# Reshaping a minibinder for a hydrogenase expression/formation protein

The target is a bacterial hydrogenase expression/formation protein.

Target sequence: MSHNILVLGVGNVLLADEGAGVRVVEQLQRRYVFPPQVELIDGGTMGLDLLGYLDDKTHLFIVDAIISRKPPGSVVIEKLSDPPAYFRQKISPHQIGLSELLAVASMQDCLPPDITLFGIVPLDLATGLEMSCEVSRAVEQVVLAVVKELALLGVEGSAVSC

Starting binder sequence: MSEKERRRRRREAIVLLLLIAVRMVFSVVEDDGKLSEEERNSIVERLAEILKENPDVDDELRKEVIERFKKFLKLFQ

The predicted pose of the binder on its target:
Amino acid sequence: MSHNILVLGVGNVLLADEGAGVRVVEQLQRRYVFPPQVELIDGGTMGLDLLGYLDDKTHLFIVDAIISRKPPGSVVIEKLSDPPAYFRQKISPHQIGLSELLAVASMQDCLPPDITLFGIVPLDLATGLEMSCEVSRAVEQVVLAVVKELALLGVEGSAVSC
Amino acid sequence: MSEKERRRRRREAIVLLLLIAVRMVFSVVEDDGKLSEEERNSIVERLAEILKENPDVDDELRKEVIERFKKFLKLFQ
């Protein structure tokens, strides 16, 4: 079975920890070379413009800052292969564009069947380019977690020397 | 205007109408992620009215969009 994997980072890098998902994708792009089955996308705040990237994907890895009762800097990795649950429970002000994207994609029959959320609990959402120390550490954890999950699918990334 | 361009504009209009429909759902759905049968029926009726008034949506497409939306609403039962 051939895999076609989208790694999508979302969030606003101008709002400190809200950009954590984009920062993970930036780190993956800088530190690794992946085979062509893996597409790394800095989704930023693109919203519905991302619909085209979802076509023909077997797996979607979403990396985003999330609302959770866990302490700031916590990492939550969750399979969302049952879309009804996450449409009803994971909708939040920080994820409105993503929830809408997934809902429209579902109605257009282009939602990838296997979806994994790599969530980071933010501490600081004020205007600024710097992430908190807690979230910077979590970004590193998620980079390694994404590489590990890709390897479990049989897709090896090669670390870039230097 | 070419036929290709007309089809593209029609698809774009449909995506925007689906977004409006999604926003109707999200504005009504409670913290438990559920919609009553009455709420689901009301949202479908409102979308049907919007689609009926849209000159770029023929009856066949309107029926398809409504059917997809009803299937989507079952996720909120």

All structures and binding changes here are computed predictions, not laboratory measurements.

## Leu16Glu

Leu16, in the binder's first helix, has no lasting contact with the target. Which is predicted to bind more tightly, the Leu16Glu mutant or the starting design?

The mutant is, and it becomes the working design. Glu16 makes no lasting contact either, so the contacts do not explain the gain.

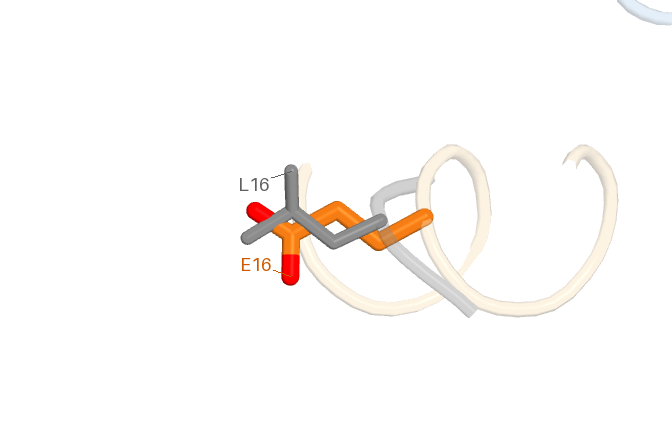
Leu16Glu, with the old side chain gray and the new one orange; target residues, blue in other close-ups, are too distant to appear. Here and below, any dashes link polar atoms that lie close in one sampled model; the text goes by what most predictions agree on, which may be fewer bonds.

## Phe26His

Phe26, in helix 1, rests against the target's Arg88, Ser99 and Glu100. True or false: Phe26His weakens predicted binding relative to the working design?

True, and Phe26 stays. His26 only grazes Ser99 and Glu100 and no longer packs against Arg88. The smaller ring probably fails to replace the packing that phenylalanine supplies in this design.

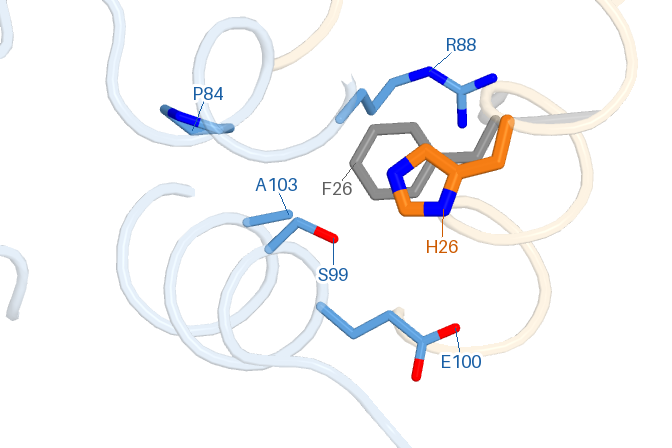
Phe26His with target residues Pro84, Arg88, Ser99, Glu100 and Ala103.

## Ile14Val

Ile14, in helix 1, just brushes the target's Gln108. How does Ile14Val compare with the working design?

It probably matches it, and the mutation is not kept. Val14 brushes Gln108 too, suggesting that the missing methyl group did little. New contacts elsewhere, including a salt bridge from binder Arg68 to target Asp109, bring no clear advantage.

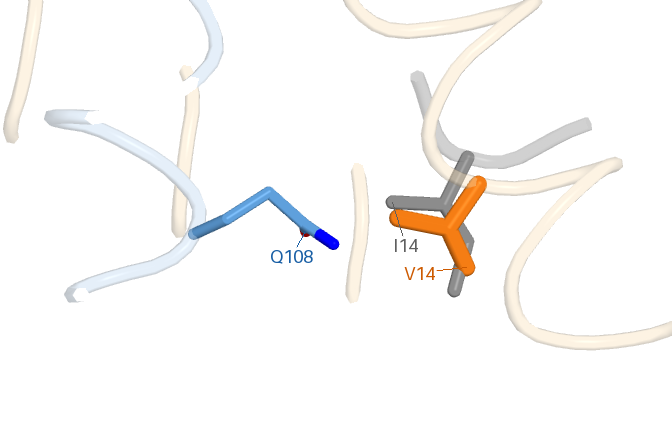
Ile14Val beside the target's Gln108.

## Leu19Met and Lys71Arg

Leu19, in helix 1, packs against the target's Leu48, Glu100 and Val104, while Lys71, in helix 3, forms a salt bridge with target Asp109. Which should bind more tightly, the working design or the mutant with Leu19Met and Lys71Arg?

The prediction favors the working design. Met19 meets the same three residues, and Arg71 keeps the bridge while adding a hydrogen bond to the backbone of target Met107. These contacts do not account for the loss. Holding a flexible methionine still may carry a cost, but either mutation could be responsible.

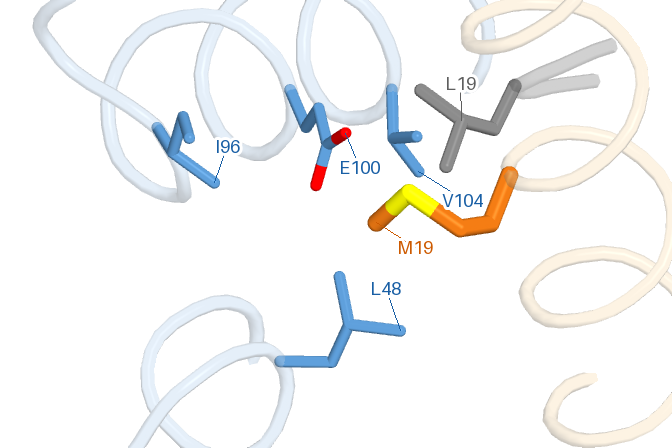
Leu19Met among target residues Leu48, Ile96, Glu100 and Val104.

## Phe26Leu and Lys52Ala

The binder's Phe26 lies against target Arg88, Ser99 and Glu100, whereas Lys52, in helix 2, has no regular partner on the target. Is it true that Phe26Leu with Lys52Ala lowers predicted affinity?

It is, so neither is kept. Leu26 packs against target Phe87 and Arg88, giving up Ser99 and Glu100, and Ala52 stays out of contact. That exchange may be unfavorable in this setting, although an indirect effect of Lys52Ala cannot be excluded.

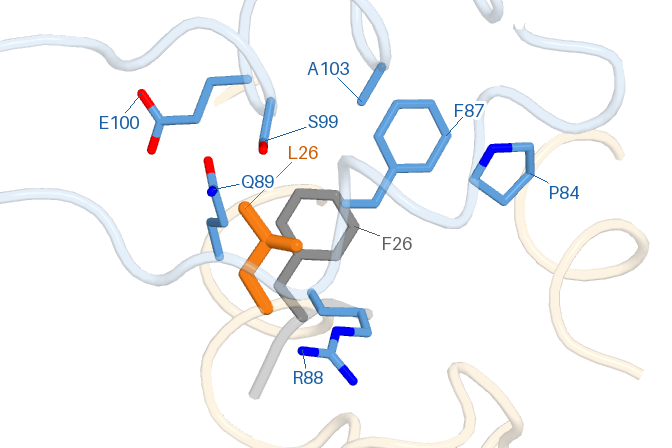
Phe26Leu with nearby target residues, including Phe87, Arg88, Ser99 and Glu100.

## Val15Tyr and Val29Ser

Val15, in helix 1, touches the target's Leu51 and Gln108, and Val29, in a binder loop, leans on target Arg88. What do Val15Tyr and Val29Ser together do to the working design?

They probably make it worse, and both are dropped. Tyr15 keeps the same partners, while Ser29 hydrogen bonds to Arg88. Tyrosine may be too bulky for its site, or serine's hydrogen bonds may not repay the lost nonpolar packing.

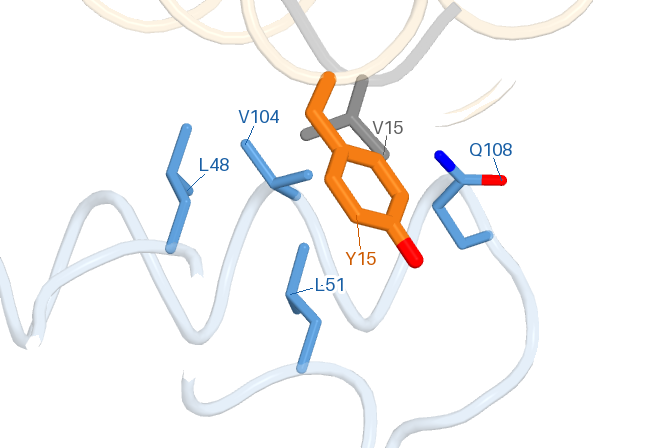
Val15Tyr facing target residues Leu48, Leu51, Val104 and Gln108.

## Val15Ala

Val15Ala shrinks the same binder valine that sits against target Leu51 and Gln108. Which is expected to hold the target more tightly, this mutant or the working design?

The mutant is, and it takes over as the working design. Ala15 only skims the target's Leu48, Leu51, Val104 and Gln108, but other binder residues gain. Arg11 makes a backbone hydrogen bond to Gln108, Leu18 reaches Val104, and Arg68 pairs with target Asp109. A small side chain here plausibly lets the helix settle closer.

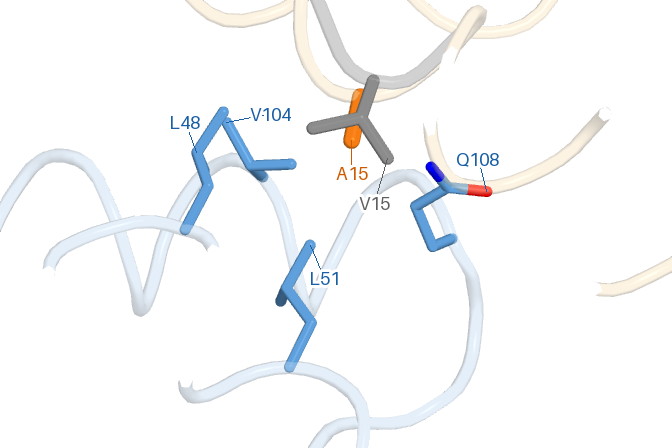
Val15Ala facing target residues Leu48, Leu51, Val104 and Gln108.

## Leu18Asn and Leu75Val

Leu18, in helix 1, covers the target's Val104, Met107 and Gln108, and Leu75, in helix 3, lightly touches target Pro84 and Phe87. True or false: with Leu18Asn and Leu75Val, modelled binding falls below that of the working design?

True, and both leucines stay. Asn18 still meets Val104 and Met107 and hydrogen bonds to Gln108, while Val75 merely grazes target Ala85. Burying an amide against nonpolar side chains may cost more than one hydrogen bond returns, though Leu75Val could share the blame.

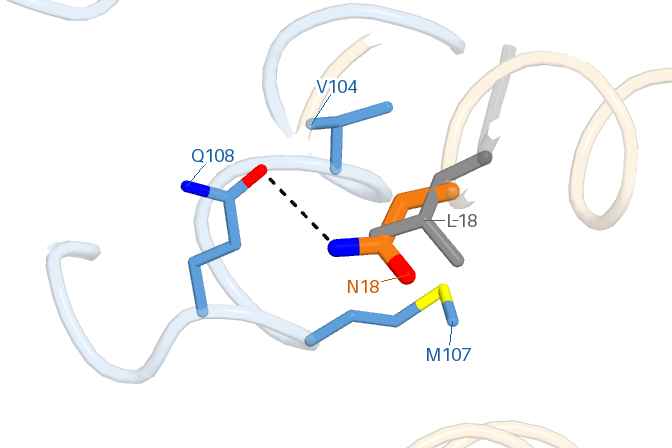
Leu18Asn against the target's Val104, Met107 and Gln108.

## Asp32Lys and Arg68Lys

Asp32, in a binder loop, brushes target Arg88. Arg68, in helix 3, hydrogen bonds to the backbone of target Met107 and forms a salt bridge with Asp109. How does a mutant with Asp32Lys and Arg68Lys fare?

It probably ties with the working design, which is retained. Lys32 has no stable target contact, and Lys68 keeps the salt bridge without the hydrogen bond. Binder Phe69 picks up Met107, while Leu18 lets go of target Gln108. A positive charge may be enough at position 68, or these changes may cancel.

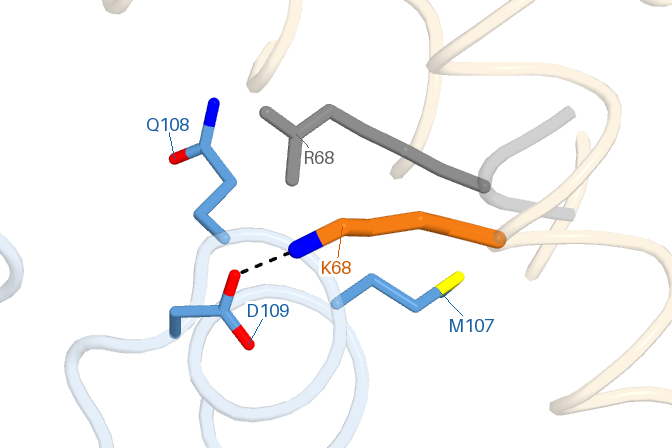
Arg68Lys near target residues Met107, Gln108 and Asp109.

## Glu12Met and Val22Ala

In helix 1, Glu12 has no persistent target contact, and Val22 presses on the target's Glu100 and Ala103. Which has the stronger predicted binding, the working design or the mutant with Glu12Met and Val22Ala?

The mutant does, and both mutations are carried forward. Met12 packs against target Leu48, Ala22 lightly touches Ala103 and Met107, and binder Phe76 gains target Phe87. The benefit could come from methionine's new nonpolar contact, an easier fit around alanine, or both.

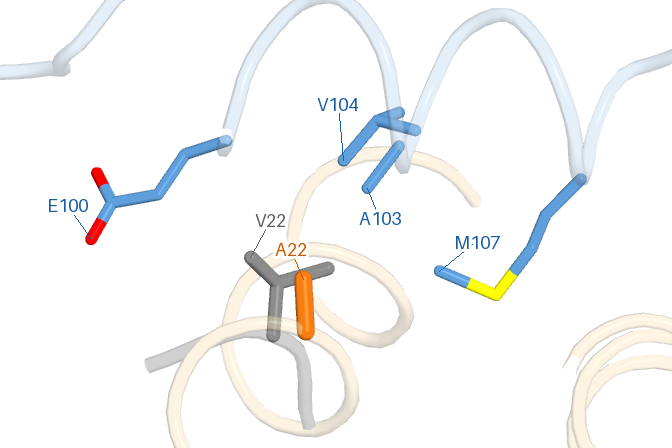
Val22Ala with target residues Glu100, Ala103, Val104 and Met107.

## Phe26Leu and Leu75Asn

The binder's Phe26 now contacts target Phe87, Ser99, Glu100 and Ala103, and its Leu75 rests on target Pro83. True or false: Phe26Leu with Leu75Asn is predicted to bind less well than the working design?

False. Predicted binding improves, and this becomes the working design. Leu26 packs only against Phe87, but binder Val25 and Val29 join it there. Binder Ala22 settles on Glu100, and Asn75 keeps Pro83. The nonpolar cluster around Phe87 may explain the gain. Phe26Leu lost earlier, with a different companion mutation and background, so leucine cannot take the credit alone.

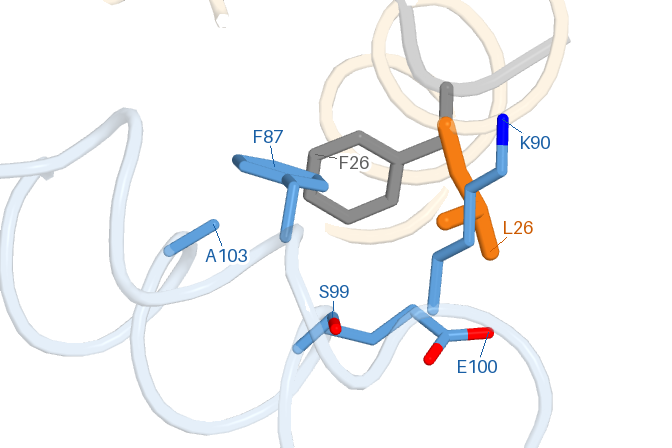
Phe26Leu with target residues Phe87, Lys90, Ser99, Glu100 and Ala103.

## Leu19Gln and Ala22Asn

The binder's Leu19 nestles among target Leu48, Ile96, Glu100 and Val104, and Ala22, a turn along the helix, touches Glu100. What is the effect of Leu19Gln with Ala22Asn?

The mutant is predicted to fall far below the working design and is discarded. Gln19 keeps Leu48 and Glu100, hydrogen bonding to the latter, but loses Ile96 and Val104. Asn22 shifts to target Ala103, and binder Val25, Leu26 and Val29 all release target Phe87. Two amides on this largely nonpolar face probably disturb the seating of the helix, though their effects cannot be separated.

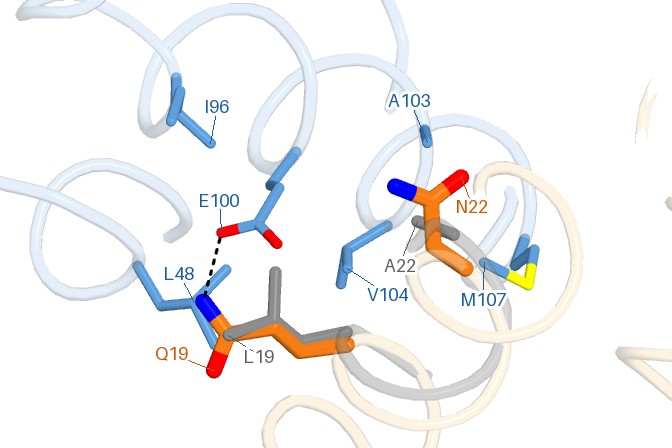
Leu19Gln and Ala22Asn with target residues Leu48, Ile96, Glu100, Ala103, Val104 and Met107.

## Leu26Gln

The binder's Leu26 lies against target Phe87. Which should bind more tightly, the Leu26Gln mutant or the working design?

Neither: they look equivalent in the prediction, and Leu26 stays. Gln26 also packs against Phe87. Its methylene groups may supply that contact while the amide remains within reach of water.

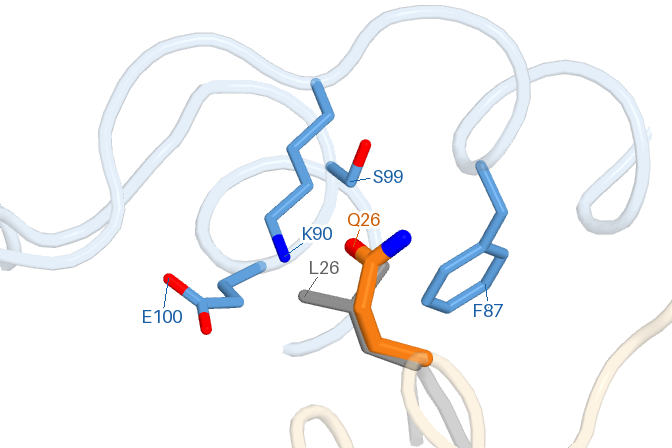
Leu26Gln near the target's Phe87, Lys90, Ser99 and Glu100.

## Gly33Met and Phe72Leu

Gly33, in a binder loop, grazes target Pro84. Phe72, in helix 3, spans the target's Pro83, Phe87, Ala103, Ser106 and Met107. Is it true that Gly33Met with Phe72Leu weakens computed binding?

Yes, and the working design stands. Met33 packs against target Pro84, Phe87 and Arg88, but Leu72 holds only Phe87 and Met107, and binder Val25 and Val29 lose Phe87. Leucine may underfill the space the ring occupied, or methionine may displace the valines.

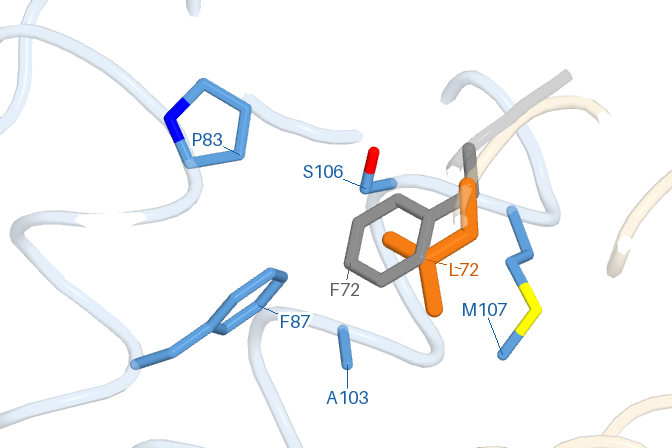
Phe72Leu among target residues Pro83, Phe87, Ala103, Ser106 and Met107.

## Val25Lys

Val25, in helix 1, belongs to the cluster around the target's Phe87. How does Val25Lys measure up to the working design?

It probably falls short, so valine stays. Lys25 finds no lasting target contact, and binder Leu26 and Val29 lose Phe87 as well. A long, charged side chain likely turns toward water and loosens the cluster. New packing elsewhere, such as binder Glu16 on target Leu48, does not compensate.

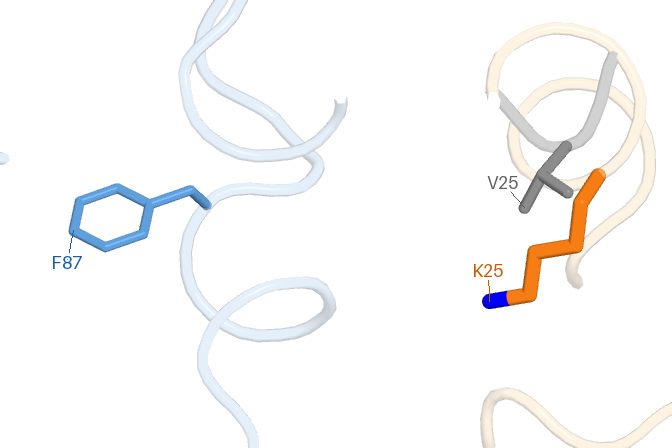
Val25Lys beside the target's Phe87.

## Leu18Ile

The binder's Leu18 sits on target Val104, Met107 and Gln108, and Leu18Ile changes its branching without changing its size. Which version is predicted to bind more tightly?

The working design is, and it keeps its leucine. Ile18 holds Val104 and Met107 but loses Gln108, and the backbone hydrogen bond from binder Arg11 to Gln108 disappears too. Shape therefore seems to matter here, even between similarly hydrophobic residues.

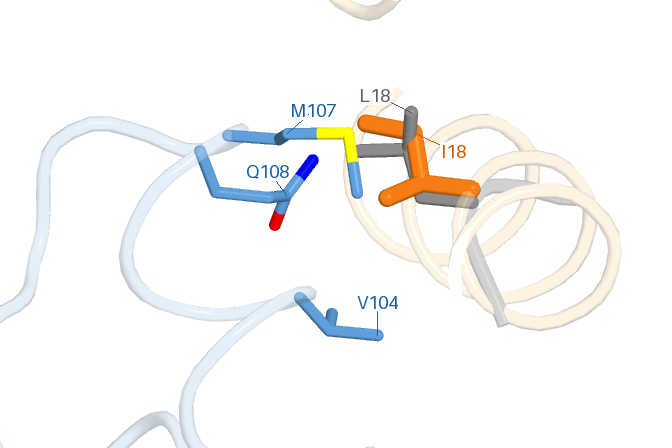
Leu18Ile against target residues Val104, Met107 and Gln108.

## Ile14Pro and Phe76Val

Ile14, in helix 1, skims target Gln108, and Phe76, in helix 3, packs against the target's Pro83, Pro84 and Phe87. True or false: Ile14Pro with Phe76Val reduces predicted binding?

True, and neither is adopted. Pro14 still skims Gln108, while Val76 loses Phe87 and scarcely reaches the two prolines. The missing ring is a plausible cause, but proline can also distort a helix because it lacks a backbone amide hydrogen. A new salt bridge from binder Arg8 to target Asp49 does not rescue the mutant.

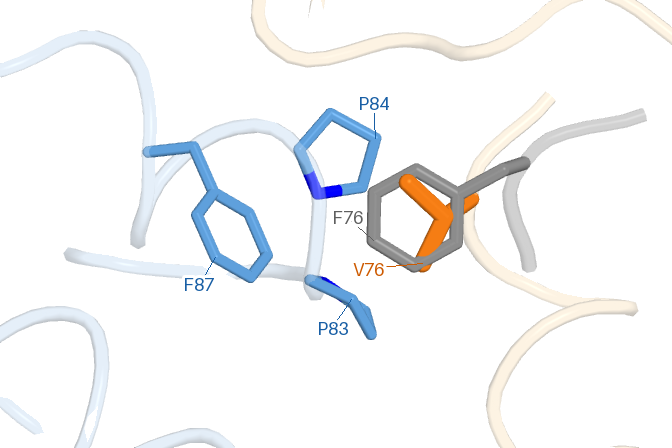
Phe76Val with the target's Pro83, Pro84 and Phe87.

## The final design and what this target wants

The best design carries Glu12Met, Val15Ala, Leu16Glu, Val22Ala, Phe26Leu and Leu75Asn. It is predicted to bind far better than the starting design, and its interface is modelled with confidence.

Final binder sequence: MSEKERRRRRRMAIAELLLIAARMVLSVVEDDGKLSEEERNSIVERLAEILKENPDVDDELRKEVIERFKKFLKNFQ

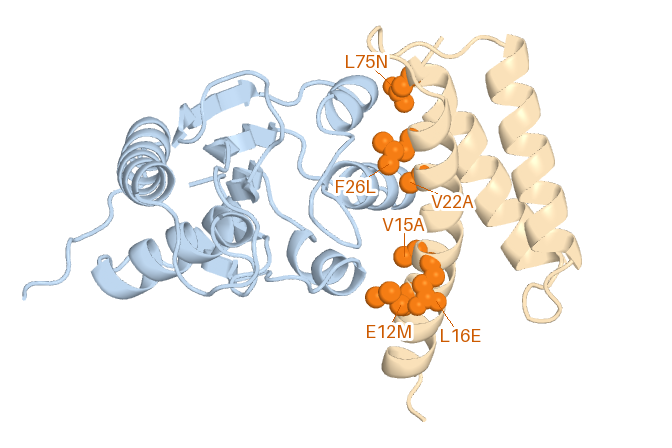
The final complex, with the target pale blue, the binder pale orange and side chains that differ from the start as orange spheres.

The predictions favor a mostly nonpolar face on binder helix 1, with Leu18 on the target's Val104, Met107 and Gln108, and Leu19 among its Leu48, Ile96, Glu100 and Val104. Beside these leucines, a small alanine is favored at position 15. Ala22 and Met12 are favored as a pair, and Glu16 helps for reasons the contacts do not reveal.

The target's Phe87 is a second focus, surrounded by binder Val25, Leu26, Val29, Phe72 and Phe76. The predictions support keeping both aromatic rings, although each is replaced only alongside another mutation. Position 26 depends on context: leucine is favored together with Asn75, and glutamine then does about as well. Charged binder residues complete the modelled interface, with Arg11, Arg23 and Arg68 pairing with target Asp55, Glu100 and Asp109, respectively.

The predictions argue against isoleucine at binder position 18, lysine at 25 and histidine in place of Phe26. With less certainty, they also disfavor amides at 18, 19 and 22, tyrosine at 15 and proline at 14. Overall, they favor side chains that let their neighbors stay seated on the target, since an added hydrogen bond or salt bridge often brings no predicted gain.